Student: The target is tRNA(adenine(34)) deaminase from the Terrabacteria group.

Target sequence: MNIDDKMRIALEIGKKSLEQGELPVGAVIFKGDEIIGRAYSSGESKQQFLRHAEMKVLWEVDEQGYSVRDRKNMQLFVTLEPCMMCLGAAMGAFIGEIYYSVPSPIDGAVALAESSLNSNNVEIPSYTLPKCFGGVLQEEGKELLKRYVEIKEEGALVNFCKKLISL

Starting minibinder: GRKRELRRILLGFLFQFQLMLNQFLKAAAGSGMTDAEVLDATIDEFVEFLRSKGIDVTKEEFEAFLKERKELANQ

Modelled complex:
Amino acid sequence: MNIDDKMRIALEIGKKSLEQGELPVGAVIFKGDEIIGRAYSSGESKQQFLRHAEMKVLWEVDEQGYSVRDRKNMQLFVTLEPCMMCLGAAMGAFIGEIYYSVPSPIDGAVALAESSLNSNNVEIPSYTLPKCFGGVLQEEGKELLKRYVEIKEEGALVNFCKKLISL
Amino acid sequence: GRKRELRRILLGFLFQFQLMLNQFLKAAAGSGMTDAEVLDATIDEFVEFLRSKGIDVTKEEFEAFLKERKELANQ
Repeated sequence: MNIDDKMRIALEIGKKSLEQGELPVGAVIFKGDEIIGRAYSSGESKQQFLRHAEMKVLWEVDEQGYSVRDRKNMQLFVTLEPCMMCLGAAMGAFIGEIYYSVPSPIDGAVALAESSLNSNNVEIPSYTLPKCFGGVLQEEGKELLKRYVEIKEEGALVNFCKKLISL
Repeated sequence: GRKRELRRILLGFLFQFQLMLNQFLKAAAGSGMTDAEVLDATIDEFVEFLRSKGIDVTKEEFEAFLKERKELANQ
């Protein structure tokens, strides 16, 4: 599978959120061509800062006991740019690469991480920022957000989606 | 249990912890403080920050979490 094929899987997973009337965010972790974890956004989390699809999949994979060497070969695919919380969890789980579809200047943290955390002067704790690649099937990702807007019509999350679609 | 739930929560705060640590290291440059002293002070401050957000964590629990991450990184 190429990168686009893997992102299409994340987008298909995110459609499940849409079917439940939730923001359509899908997340999947690959090791090679094998899916080792997947999740979508739902209204199930009791902790608002931990309800993201990427947090769910990162928790499950982190708990599987993979070596750091294996984790460096893992790829996280997510339909929306990860926020500070999710990017931090990916760093702490030692995930090698992150691919995202739609950039989010509102709450995405990739640019902040690249400017703030690539310092080589800190030894404890020592973390390597995952390599991050954005814009993967960006128009397909935006189309999923457009579907959410059409279904919900109004609200704070609708306005959030409209901003991302227009950028 | 508590340990697993706390690990899940603390993973979500590593980005913010690293930012605070980097800021304290920068501020302490030339002060005579060692990196270990700056790290300890950052842990104190960050545990208070987590508590201000309603997260029930002790300094010892946060230190154990960081130690587990460091040990995992060395495997």

Tutor: All structures and outcomes here are computed predictions, assessed at the interface rather than measured.

Student: Q16->L + F24->R: good or bad for binding?

Tutor: Good; predicted affinity rises, making this the template. In the binder's first helix, L16 keeps glutamine's contact with target M84, and a nonpolar side chain may suit that methionine better. Position 24 has no steady contact either way, but neither edit is isolated.

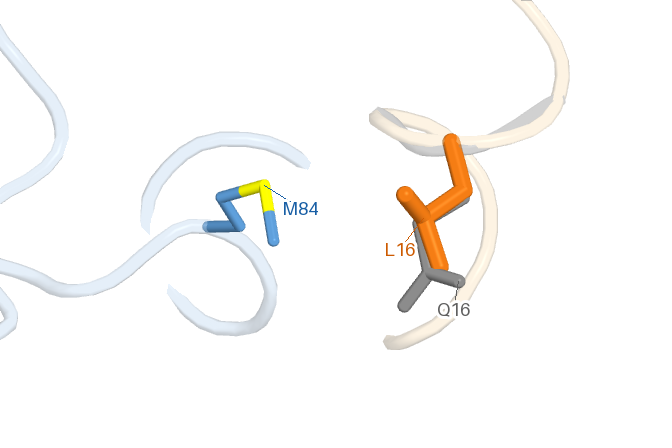
Q16->L beside target M84, with the old side chain gray, the new one orange and target residues blue. The close-ups each come from a single predicted structure, whose polar contacts are dashed; the text counts only contacts that most of the models share.

Student: Would R4->H + Q18->S be an upgrade?

Tutor: No, a large predicted downgrade, with no reliable bound arrangement. In the template, R4 forms a salt bridge with target E63, and Q18 rests against target L117. Mostly neutral histidine and short serine may sustain neither.

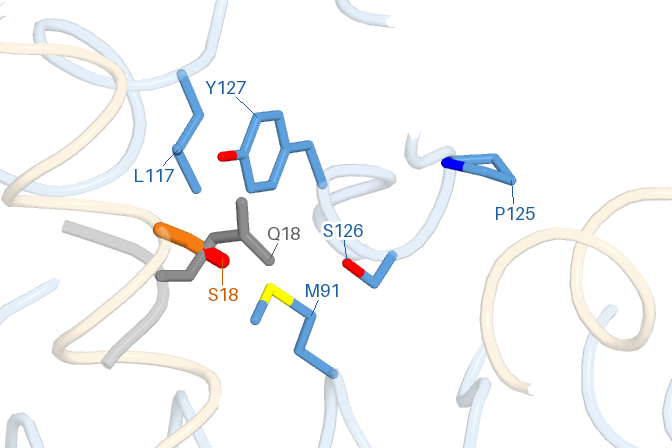
Q18->S near target L117 and Y127.

Student: Briefly: Q18->I + L21->A and binding?

Tutor: The pair impairs predicted binding. I18 keeps target L117 and adds I124 and Y127, while A21 loses a faint touch on I124. Binder L14 also loses target M91. The added hydrophobic contacts apparently don't compensate.

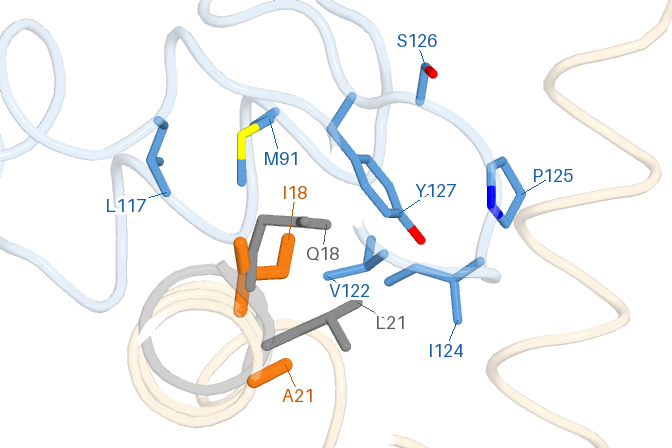
Q18->I + L21->A near target L117, I124 and Y127.

Student: How does F15->I alter recognition?

Tutor: Predicted recognition worsens sharply, and the binder's placement becomes uncertain. F15 fills a hydrophobic pocket lined by target M84, L87, G88, L112, A113 and L117. Isoleucine is shorter and branches near the backbone, so it probably fits poorly.

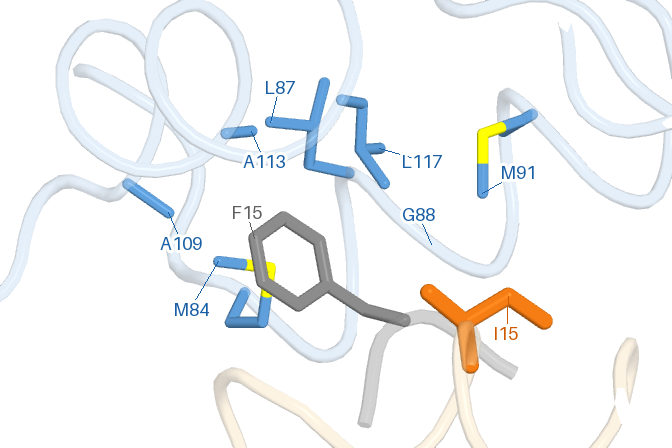
F15->I among target M84, L87, A113 and L117.

Student: Predict the consequence of R69->L + A73->N for engagement.

Tutor: Probably much weaker engagement. In the binder's third helix, L69 keeps target Y127 but loses arginine's salt bridge to D62 and hydrogen bond to the G92 backbone. N73 stays against target F94 and adds a hydrogen bond to the S126 backbone. Losing polar bonds at 69 may be the cost, though either edit could contribute.

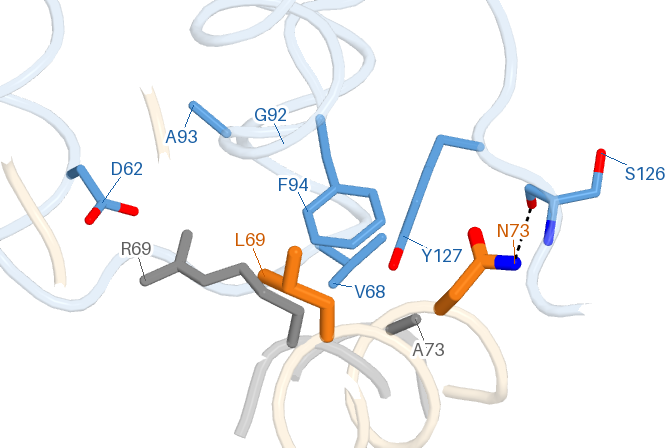
R69->L + A73->N near target D62, G92, F94 and S126.

Student: Does binding survive L11->R + L72->V intact?

Tutor: No, it is predicted to weaken greatly, leaving no dependable complex. Binder L11 lies against target A89 and G92, with a backbone hydrogen bond to A89, and L72 covers target V68 and F94. Arginine may bury a charge, and valine may fall short.

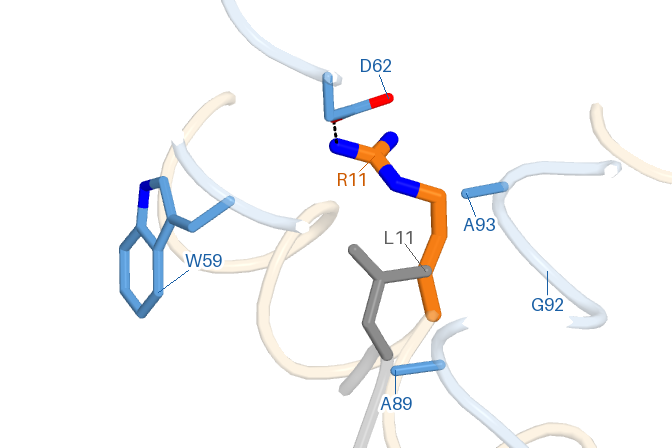
L11->R beside target A89 and G92.

Student: R8->Q + N22->D: good idea or bad?

Tutor: Bad; predicted binding plummets and the docking is uncertain. Binder R8 lies on target W59, hydrogen-bonds to it through the backbone and pairs with E63. Glutamine lacks the charge for that pairing. Aspartate, meanwhile, cannot donate N22's hydrogen bond to the target's S116 backbone.

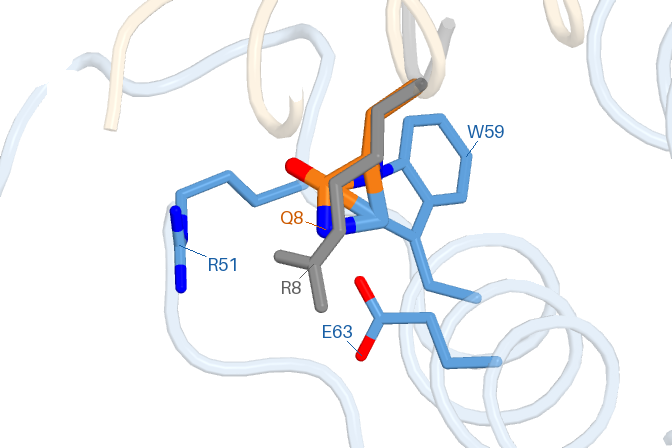
R8->Q near target W59 and E63.

Student: Suppose someone swapped in D35->P + R69->K. An upgrade?

Tutor: No, a steep predicted downgrade. K69 keeps arginine's contacts, so those don't explain it. P35 removes a like charge near target E123, but loses contact with I124 and might distort the binder's second helix.

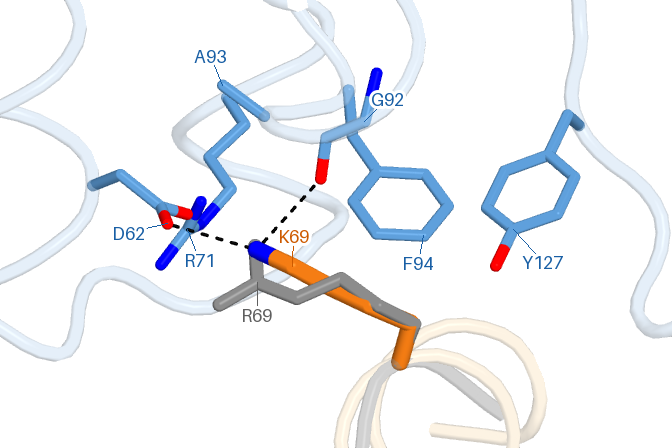
R69->K near target D62, G92 and Y127.

Student: In short, R8->V + G12->M?

Tutor: Severely impaired predicted binding, with no trustworthy placement. Valine cannot make R8's salt bridge to target E63. Binder G12 grazes target M55 and M85, where methionine may not have room.

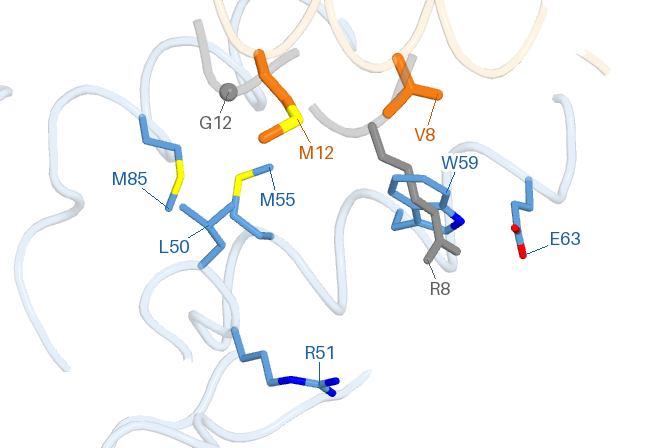
R8->V + G12->M near target M55, W59, E63 and M85.

Student: What does L14->V do to recognition?

Tutor: Predicted recognition improves, and this becomes the template. V14 keeps target M91 and Y127 and adds G88 and G92. The smaller side chain plausibly lets the helix settle against those glycines. The gain comes despite binder N22 losing its hydrogen bond and L72 losing target V68.

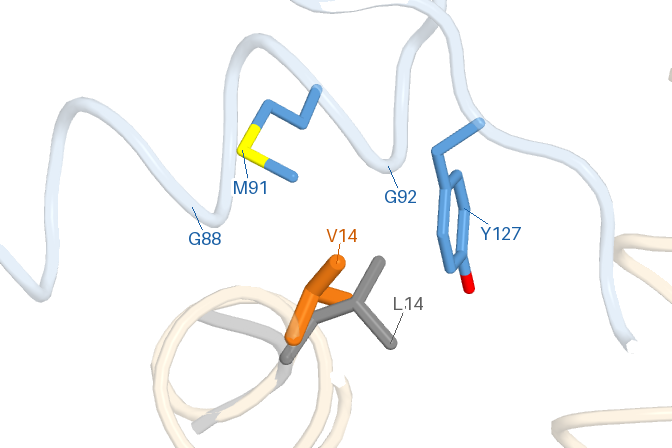
L14->V among target G88, M91, G92 and Y127.

Student: What is your forecast for engagement with R4->E?

Tutor: Probably weaker engagement. The salt bridge to target E63 disappears, and E4 finds no steady partner. This lone edit suggests that positive charge suits this acidic spot.

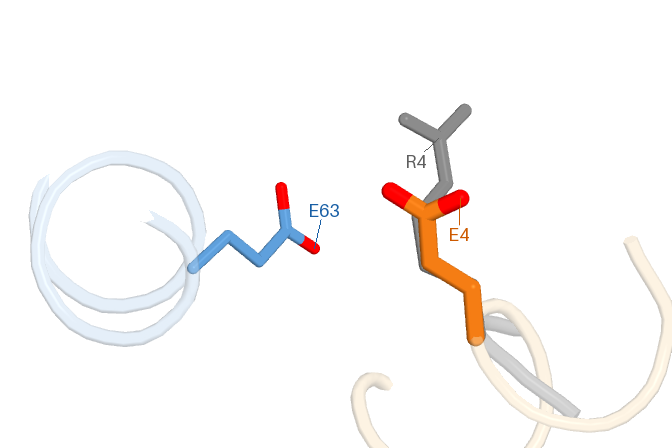
R4->E near target E63.

Student: Does binding hold up under F15->M + R69->Q?

Tutor: Yes, predicted binding improves, giving a new template. M15 keeps the pocket contacts and adds target L87, M91 and A109, perhaps through its flexibility. Q69 keeps the bond to target G92, hydrogen-bonds to Y127 and touches P125. It gives up the D62 salt bridge but also a like charge near target R71; binder R7 takes on both. The two edits' shares are unknown.

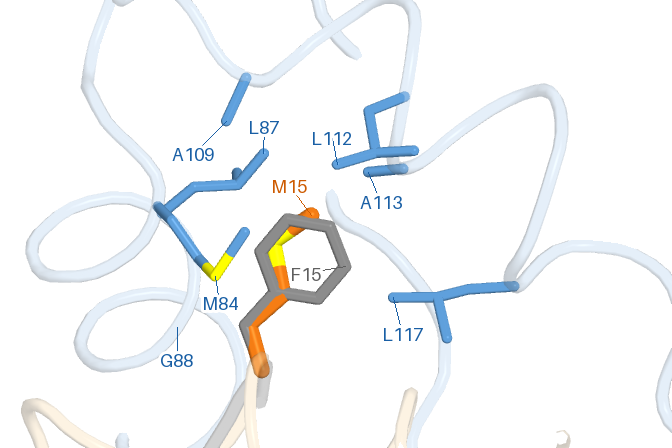
F15->M among target M84, L87, A109 and L117.

Student: Is K70->R good or bad for binding?

Tutor: Neither, really; predicted binding holds steady, so the template keeps lysine. K70 only brushes target P125, while R70 hydrogen-bonds to the target's E123 backbone. That bond may gain little over bonding to water.

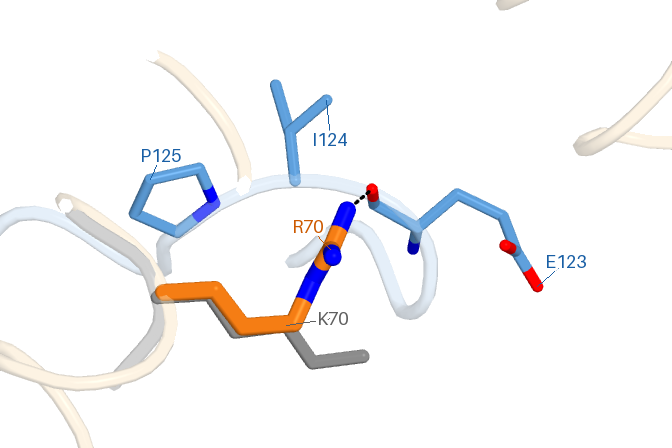
K70->R near target E123 and P125.

Student: Would swapping in R7->Y + R8->D be an upgrade?

Tutor: No, a major predicted downgrade, without a credible bound structure. The edits remove the arginines that pair with target D62 and E63, and aspartate probably repels that acidic patch.

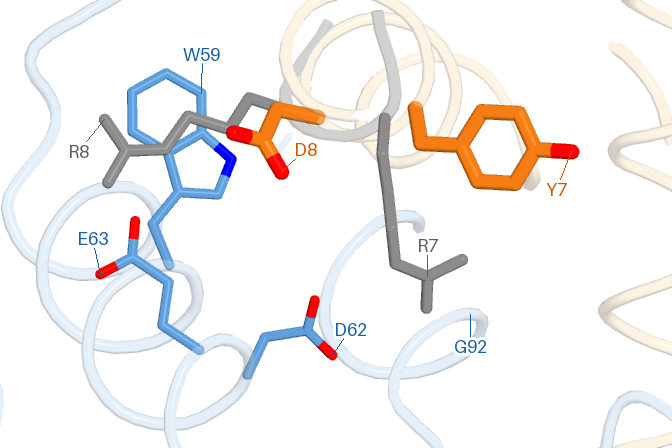
R7->Y + R8->D near target W59, D62 and E63.

Student: Briefly: V14->L?

Tutor: It badly impairs predicted binding. L14 keeps target M91 and Y127 but loses G88 and G92, while binder M15 gains target G88 and loses A109 and L112. The extra bulk seems to shift its neighbour in the pocket.

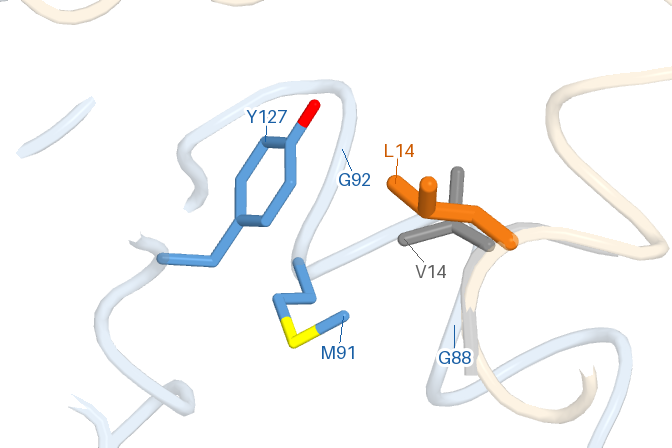
V14->L among target G88, M91, G92 and Y127.

Student: How does G12->R + M15->F change recognition?

Tutor: Predicted recognition worsens greatly. R12 presses on target M85, F15 trades target M91 and A109 for G88, and binder R8 and L11 lose their backbone hydrogen bonds. Since earlier templates accommodate F15, I suspect R12 wedges the helix away, though that isn't isolated.

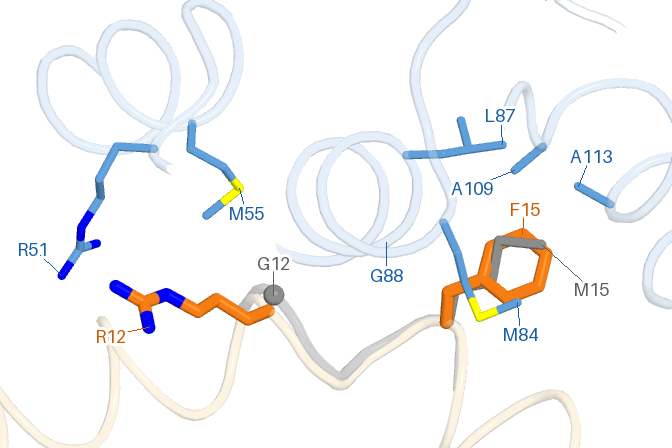
G12->R + M15->F near target M55, M84 and L87.

Student: Which design comes out best?

Tutor: The template carrying L14->V + F15->M + Q16->L + F24->R + R69->Q. It is predicted to bind far better than the start, with a confidently modelled interface.

Final sequence: GRKRELRRILLGFVMLFQLMLNQRLKAAAGSGMTDAEVLDATIDEFVEFLRSKGIDVTKEEFEAFLKEQKELANQ

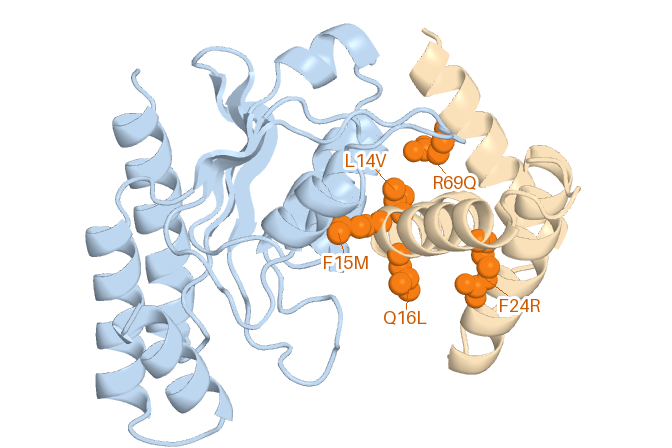
The final complex, with the target pale blue, the binder pale orange and side chains that differ from the start as orange spheres.

Student: What does this target want from a binder?

Tutor: The predictions favor a closely fitted first helix. At 15, methionine or phenylalanine fills the target pocket around M84, L87 and L117. Valine at 14 suits the target's G88 and G92. Arginines at 4, 7 and 8 meet target D62 and E63, with R8 also on W59.

Evidence from paired edits is less direct, but favors leucines at 11 and 16 and glycine at 12. In the third helix, it favors glutamine at 69, bonding to target G92 and Y127, and leucine at 72 against target V68 and F94.

The predictions discourage isoleucine at 15, leucine at 14 and glutamate at 4, and probably also bulk at 12, charge at 11 and replacing R8.